Mutating a nanobody against RNA polymerase subunit sigma-70

The target was RNA polymerase subunit sigma-70 from Thomasclavelia ramosa, possibly a single domain of it.

Target sequence: MRIPKKNLTAEQSRIREDLENQLKYKGLDGKYFQDLVEDYIFLLVKKDTLQEDIDENGVRITTYNSKGLPIEKKNESYDLLLKYNQQMIKILEYLGIKPSENTVSGGSDDEL

Starting nanobody, numbered sequentially along the chain: EVQLVESGGGLVQAGGSLRLSCVASGIDVELDAIAWYRQPPGNERDWVATIVGGVTMYADSVKGRFTVSRDNAKNTLYLQMNSLEPEDTATYYCWDVDTAIWGQGTLVTVSS

Structure prediction before any mutation:
Amino acid sequence: MRIPKKNLTAEQSRIREDLENQLKYKGLDGKYFQDLVEDYIFLLVKKDTLQEDIDENGVRITTYNSKGLPIEKKNESYDLLLKYNQQMIKILEYLGIKPSENTVSGGSDDEL
Amino acid sequence: EVQLVESGGGLVQAGGSLRLSCVASGIDVELDAIAWYRQPPGNERDWVATIVGGVTMYADSVKGRFTVSRDNAKNTLYLQMNSLEPEDTATYYCWDVDTAIWGQGTLVTVSS
């Protein structure tokens, strides 16, 4: 489902336009690629919501064990944010857009 | 008012199956990010599965055994749990990203 522009921040809307322009430049048309962009934008919108929770409450929270002693654990929003990031990177790979490929390739032993 | 109501829990033998439901009101499950969590007795809540737009993601411990799905007409999420093991014993919860609201939970007990 396509999120209406009015429900996106300016930055989220710009990112969608940039992705759509890259697809156009690559000649990648059809519903498969458009659906991947919409999935990416859905994840981005929800990721930004999770980030707002982390900014307010922190990445670690204090809870109490069965003996009433304080323990620290990861905020549920932080754990889920990491999962969203991993999936968003995977979608970019499916679109043929890699974050680290904007540099001149010299080739390295790790890549060969 | 936003509510999430889980149901479908019960006692099941190891190797069995259950389908959990999460009925939402006050939000649209198609436009939201709702995650399944579980809390084993005496332990913290653990992430299980998520559906966001057209994307499904699973914890490694349940991958291949559990399937999350959505029925937009009924505003309901499902968690199909197959090949259940005693370590799957927990209270299962829905959590909505946008509102940070939890459901009341539904208890699943897997006996050996």

All structures and changes in binding described here were predicted by computer, and none was measured in the laboratory.

The first round combined Ala33Gln and Ile34Met in CDR1 with Thr50Ser in CDR2. Ala33 had rested against the target's Lys46, Thr50 had grazed its Leu80 and Tyr84, and Ile34 had made no lasting contact. The prediction was that the set strengthened binding, and it became the working design. Gln33 kept the Lys46 contact and also reached Tyr84, packing against it and forming a hydrogen bond. Ser50 brushed only Leu80, and Met34 had no steady partner. Elsewhere, the binder's Val52 gained the target's Lys46 and Val55 gained Leu43, while some packing on Leu50 and Leu80 and a backbone hydrogen bond to Asp39 were lost. Glutamine's reach and polar tip offered a plausible explanation, but this round could not apportion the credit.

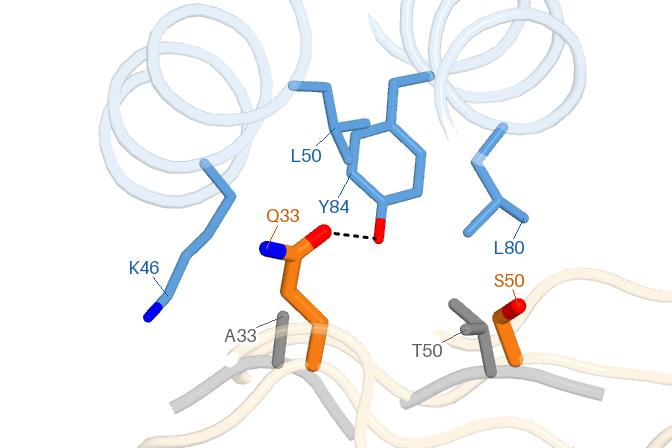
Ala33Gln and Thr50Ser near the target's Lys46, Leu50, Leu80 and Tyr84, with old side chains in gray, new ones in orange and target residues in blue. Here and below, any dashes link polar atoms that lie close in one sampled model; some don't hold up in repeat predictions, and the text doesn't count them.

The second round made Asp32Asn in CDR1, where the aspartate had only skimmed the target's Lys46. The binder bearing it was predicted to engage the target more tightly than the working design did, and the mutation was carried forward. Asn32 touched Lys46 just as lightly, so the contacts did not explain the benefit of removing the negative charge.

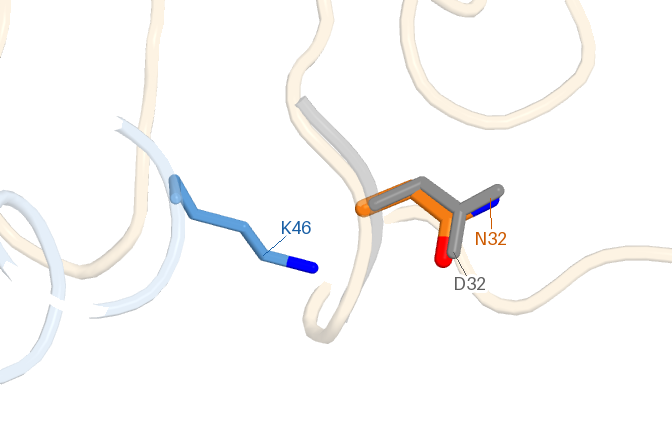
Asp32Asn beside the target's Lys46.

Next, Ser50Thr restored the original residue at a CDR2 position where serine lay at the edge of the target's Leu80. Taken on its own, the mutation appeared in the model to disfavor binding strongly, and Ser50 stayed. Threonine again grazed both Leu80 and Tyr84. Its extra methyl group may have crowded this spot, and the result suggested that Thr50Ser had contributed to the first round's gain.

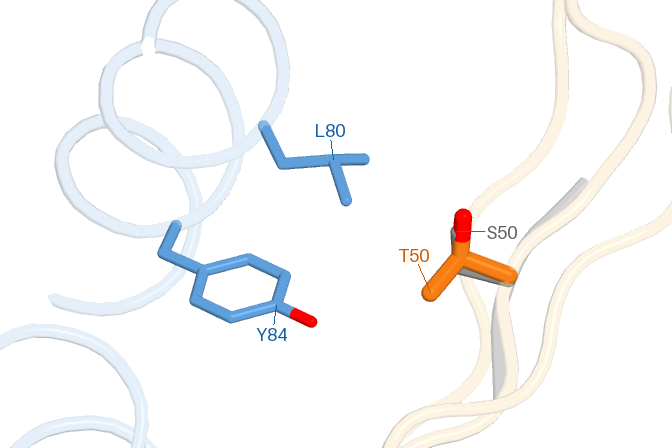
Ser50Thr with the target's Leu80 and Tyr84.

Round four brought Ser50Leu, Val52Leu and Val55His into CDR2. Ser50 had brushed the target's Leu80, Val52 had nestled among Phe42, Leu43, Lys46 and Tyr84, and Val55 had lain against Asp39, Leu43 and Gln87. The expected effect was much weaker binding, and the set was discarded. No reliable arrangement of the complex emerged, so new contacts could not be read. Every replacement was larger than its predecessor, which made crowding plausible without identifying a culprit.

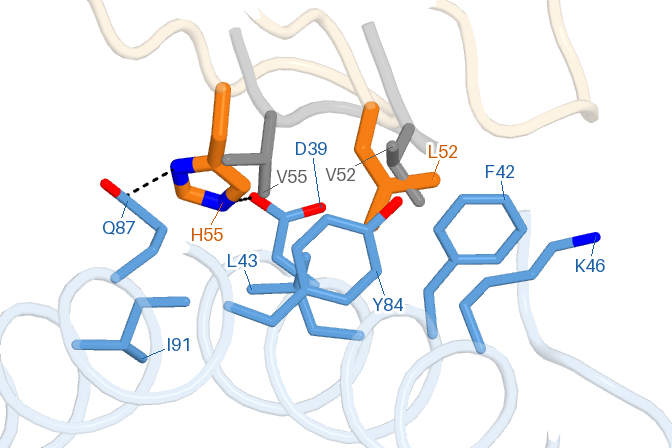
Val52Leu and Val55His among target residues including Asp39, Phe42, Leu43, Tyr84 and Gln87.

Round five joined Glu30Asn in CDR1 to Gly54Ser and Val55Ile in CDR2. Glu30 had packed against the target's Met1, Gly54 had lightly touched Asp39, and Val55 had contacted Asp39, Leu43 and Gln87. The binder bearing these mutations was modelled as holding the target far less tightly than the working design, which was retained. Asn30 lost Met1, Ser54 formed a hydrogen bond to Asp39, and Ile55 kept valine's partners. The binder's Trp47 and Trp102 also gained packing on the target's Leu80 and Glu76, respectively. The lost Met1 contact or tighter quarters in CDR2 might have outweighed these additions.

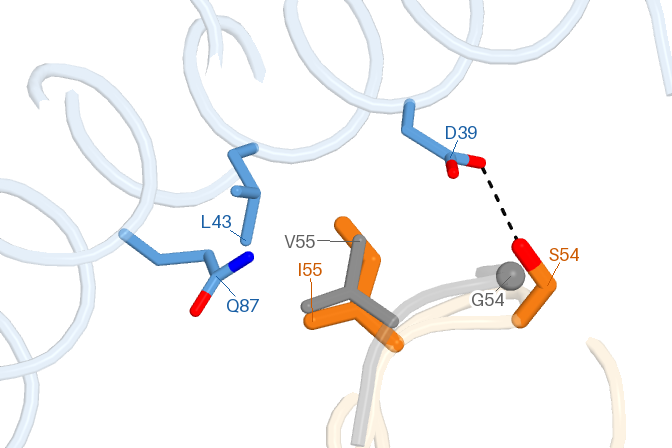
Val55Ile and Gly54Ser near the target's Asp39, Leu43 and Gln87.

In round six, Met57Ile replaced a CDR2 methionine that stretched across the target's Lys83, Tyr84 and Gln87. By itself, this change appeared highly unfavorable to predicted binding, and it was dropped. Ile57 held Tyr84 and Gln87 but lost Lys83, although the binder's Trp47 regained Leu80. A long, flexible side chain probably followed this helical surface better than a shorter, branched one could.

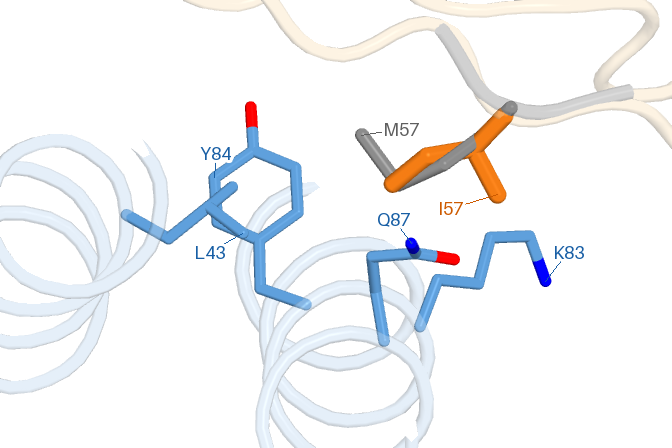
Met57Ile with the target's Leu43, Lys83, Tyr84 and Gln87.

Round seven tried Ser50Asn at the serine that just reached the target's Leu80. The calculation indicated that it greatly weakened binding, so serine was kept. Asn50 did form a hydrogen bond to the target's Tyr84. Since threonine had also fared poorly, the likeliest reading was that this position needed a very small residue, and that a hydrogen bond could not pay for added bulk.

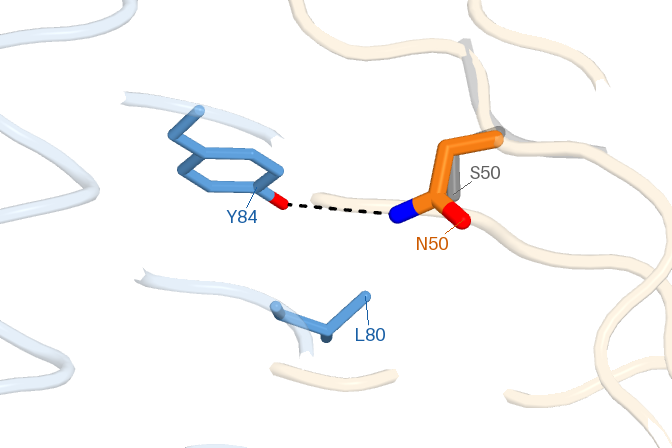
Ser50Asn facing the target's Leu80 and Tyr84.

Round eight introduced Gly54Lys, where the CDR2 glycine had made glancing contact with the target's Asp39. With lysine there, the binder was expected to engage the target much more loosely than the working design did, and the mutation was set aside. Lys54 formed a salt bridge with Asp39, but the binder's Glu30 and Leu31 both lost their packing on the target's Met1. Glycine permits backbone angles that other residues adopt with difficulty, so replacing it may have disturbed the loop and its neighbor.

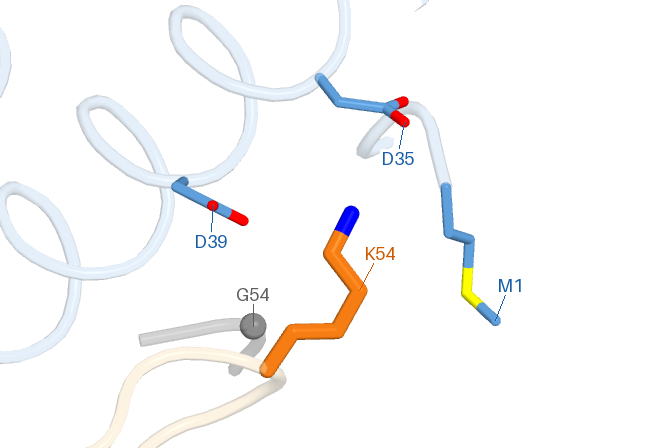
Gly54Lys with the target's Met1, Asp35 and Asp39.

In round nine, Asp98Arg reversed the charge of a CDR3 residue that formed a salt bridge with the target's Lys46. Considered alone, it appeared to count heavily against binding in the prediction, and Asp98 remained. The variant could not be placed on the target with confidence. Presumably the attraction to Lys46 had given way to repulsion, compounded by arginine's greater size.

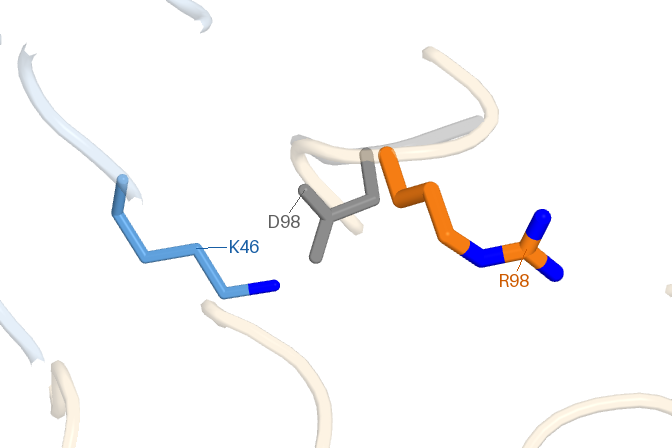
Asp98Arg near the target's Lys46, with the variant laid onto the earlier design's pose.

Round ten made Val52Ile at the CDR2 valine surrounded by the target's Phe42, Leu43, Lys46 and Tyr84. The forecast was a sharp weakening of binding, and the working design stood. No dependable bound structure was obtained. Isoleucine is only one carbon larger than valine, which suggested that this largely hydrophobic site had little spare room.

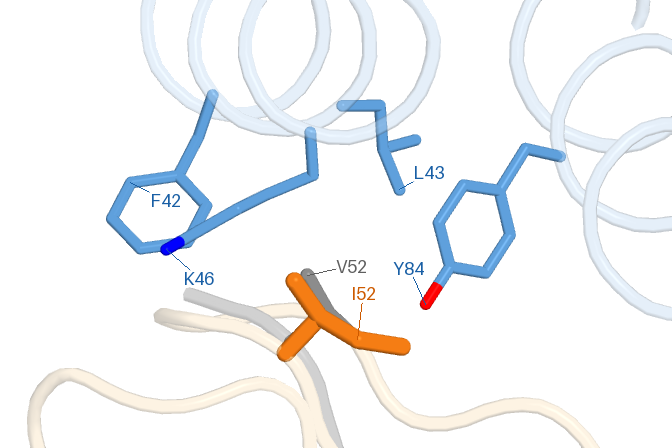
Val52Ile among the target's Phe42, Leu43, Lys46 and Tyr84.

Round eleven combined Glu30Gly, Gln33Gly and Ser50Thr. Glu30 had leaned on the target's Met1, Gln33 had contacted Lys46 and hydrogen-bonded to Tyr84, and Ser50 had skirted Leu80. The binder carrying this set was computed to engage the target far less tightly than the working design and was not kept. Its position on the target was uncertain. The glycines removed contacting side chains and may have loosened CDR1, but Ser50Thr had been very costly alone, so their share of the loss was unknown.

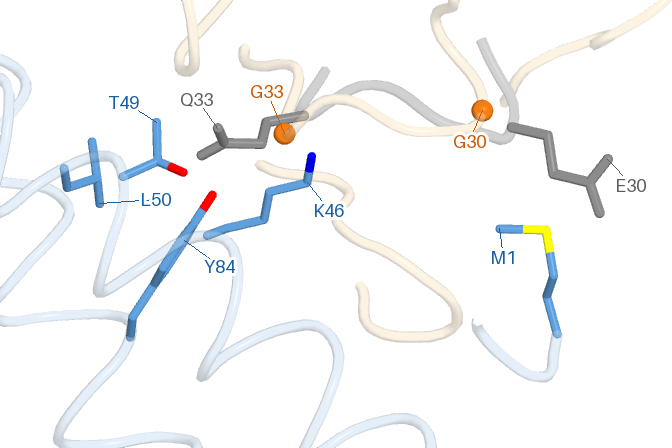
Gln33Gly and Glu30Gly with the target's Met1, Lys46, Thr49, Leu50 and Tyr84.

In round twelve, Gln33Ala returned alanine to the position where glutamine touched the target's Lys46 and hydrogen-bonded to Tyr84. In isolation, the reversion appeared to disfavor modelled binding, and Gln33 was retained. Ala33 still met Lys46 but no longer reached Tyr84, and the binder's Val55 lost the target's Leu43. Added packing by the binder's Trp47, Val97 and Asp98 did not compensate. The link to Tyr84 therefore probably accounted for part of the first round's improvement.

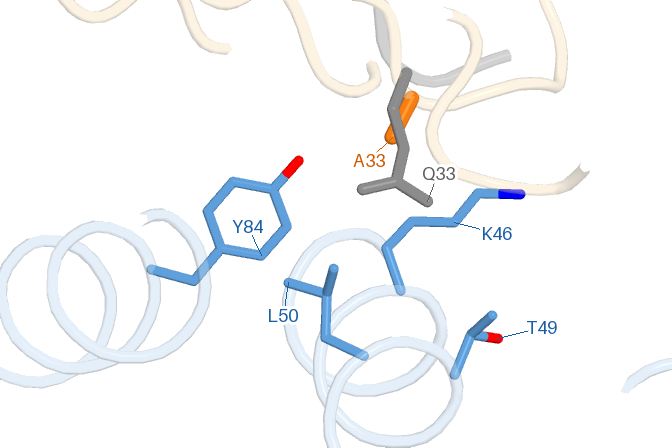
Gln33Ala beside the target's Lys46, Thr49, Leu50 and Tyr84.

Round thirteen made Gly53Gln in CDR2, where glycine had sat in faint contact with the target's Phe42. The prediction was that it severely weakened binding, and glycine stayed. The model gave no trustworthy placement for the variant. A side chain here may have collided with the target's helix or strained the turn of the loop.

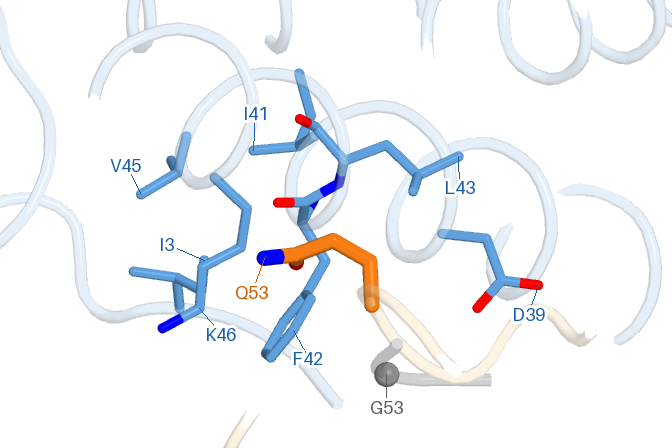
Gly53Gln laid onto the earlier design's pose, near target residues including Asp39, Phe42, Leu43 and Lys46.

Round fourteen grouped Leu31Gln, Gly53Met and Gly54Tyr. In CDR1, Leu31 had packed on the target's Met1 and made a backbone hydrogen bond to Lys46, while the glycines had grazed Phe42 and Asp39, respectively. The resulting binder was predicted to hold the target much less tightly than the working design and was rejected. Again the complex could not be modelled with confidence. The loss was consistent with the earlier glycine replacements, though the polar residue at position 31 might also have contributed.

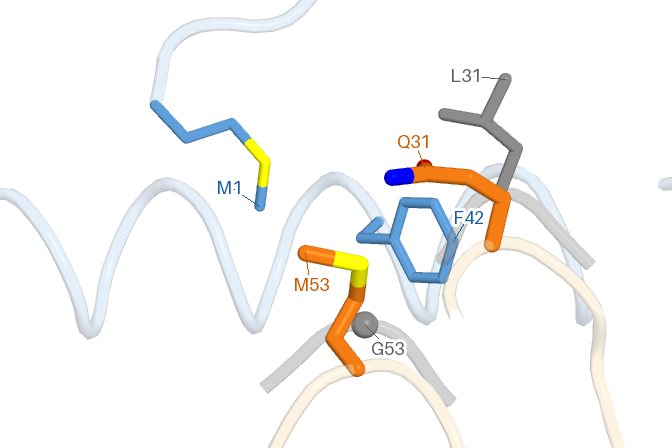
Leu31Gln and Gly53Met near the target's Met1 and Phe42.

In round fifteen, Val52Ala shortened the side chain that lay among the target's Phe42, Leu43, Lys46 and Tyr84. Taken alone, it appeared to impair computed binding greatly, and it was not adopted. No convincing bound arrangement was found. Alanine probably left the site underfilled, just as isoleucine had seemed to overfill it, implying a close match to valine's size.

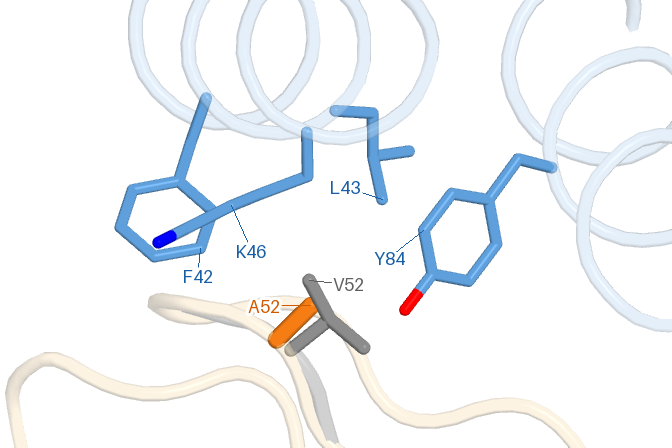
Val52Ala with the target's Phe42, Leu43, Lys46 and Tyr84.

Round sixteen tested Leu31Ala at the leucine whose side chain met the target's Met1 and whose backbone bonded to Lys46. The expectation from the model was weaker binding, so Leu31 was kept. Ala31 made only slight contact with Met1, Phe42 and Lys46. The backbone hydrogen bond disappeared, as did the packing of the binder's Val52 on Lys46. Leucine's hydrophobic bulk probably helped hold CDR1 where its backbone could reach that lysine.

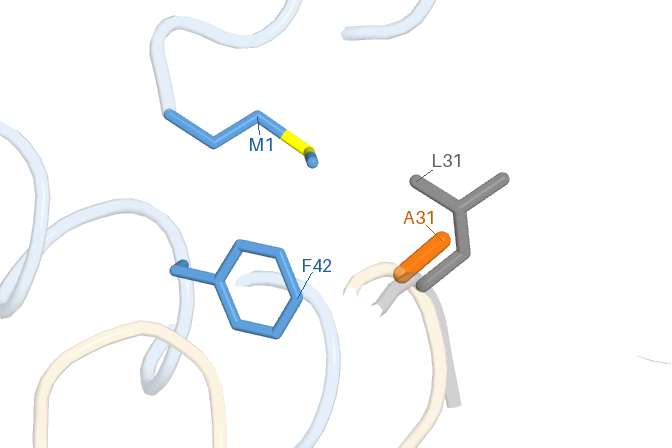
Leu31Ala beside the target's Met1 and Phe42.

Round seventeen introduced Ala100Lys in CDR3, where alanine had made no consistent contact with the target. The binder bearing it was predicted to engage the target more tightly than the working design did, and took its place. Lys100 formed a salt bridge with the target's Asp53, and the binder's Gln33 gained a hydrogen bond to the target's Thr49. The long, positive side chain apparently reached an unused acidic partner without disrupting the existing interface.

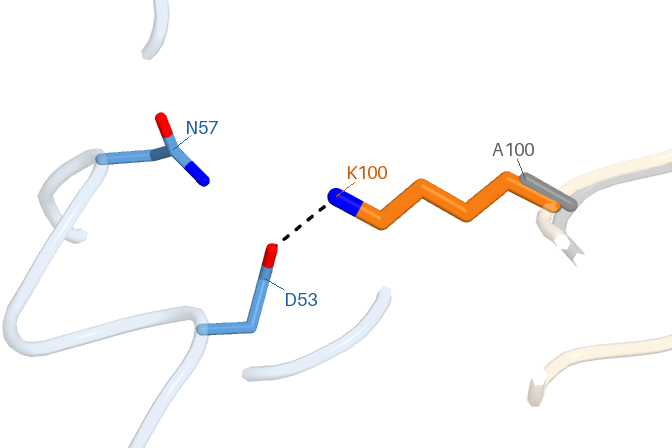
Ala100Lys with the target's Asp53 and Asn57.

This last variant was the best overall, carrying Asp32Asn, Ala33Gln, Ile34Met, Thr50Ser and Ala100Lys. Its interface was modelled with confidence, and its predicted binding was far better than that of the starting nanobody.

Final sequence: EVQLVESGGGLVQAGGSLRLSCVASGIDVELNQMAWYRQPPGNERDWVASIVGGVTMYADSVKGRFTVSRDNAKNTLYLQMNSLEPEDTATYYCWDVDTKIWGQGTLVTVSS

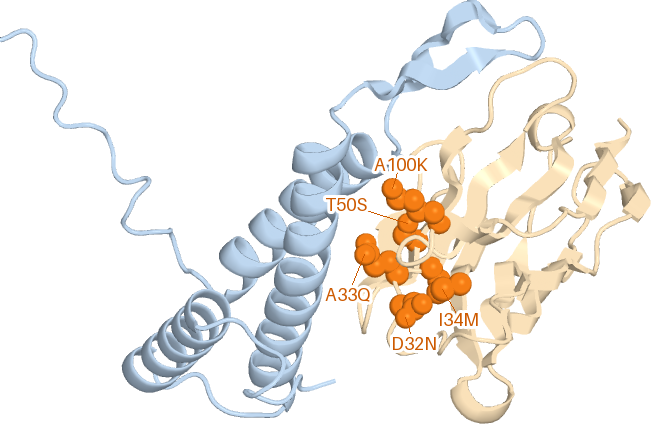
The whole final complex, with the target in pale blue, the binder in pale orange and side chains that differ from the start as orange spheres.

The predictions favored a binder that fitted closely around the target's Lys46 and Tyr84. They called for valine at binder position 52 against Phe42 and Leu43, flexible methionine at 57 across Lys83, Tyr84 and Gln87, and hydrophobic leucine at 31 against Met1. The preferred polar residues were glutamine at 33 for hydrogen bonds to Tyr84 and Thr49, an acid at 98 for Lys46, and a base at 100 for Asp53. Asparagine was preferred to aspartate at 32 for no evident reason, and Met34 was never tested alone. The binder's Trp47, Trp95 and Val97 covered the target's Leu80 but were never varied.

The changes to avoid, by these predictions, were enlarging Ser50, replacing Gly53 or Gly54, resizing Val52, shortening Leu31, Gln33 or Met57, and reversing the charge at 98. New hydrogen bonds and salt bridges seemed to help only where the binder could accommodate them without losing its existing fit.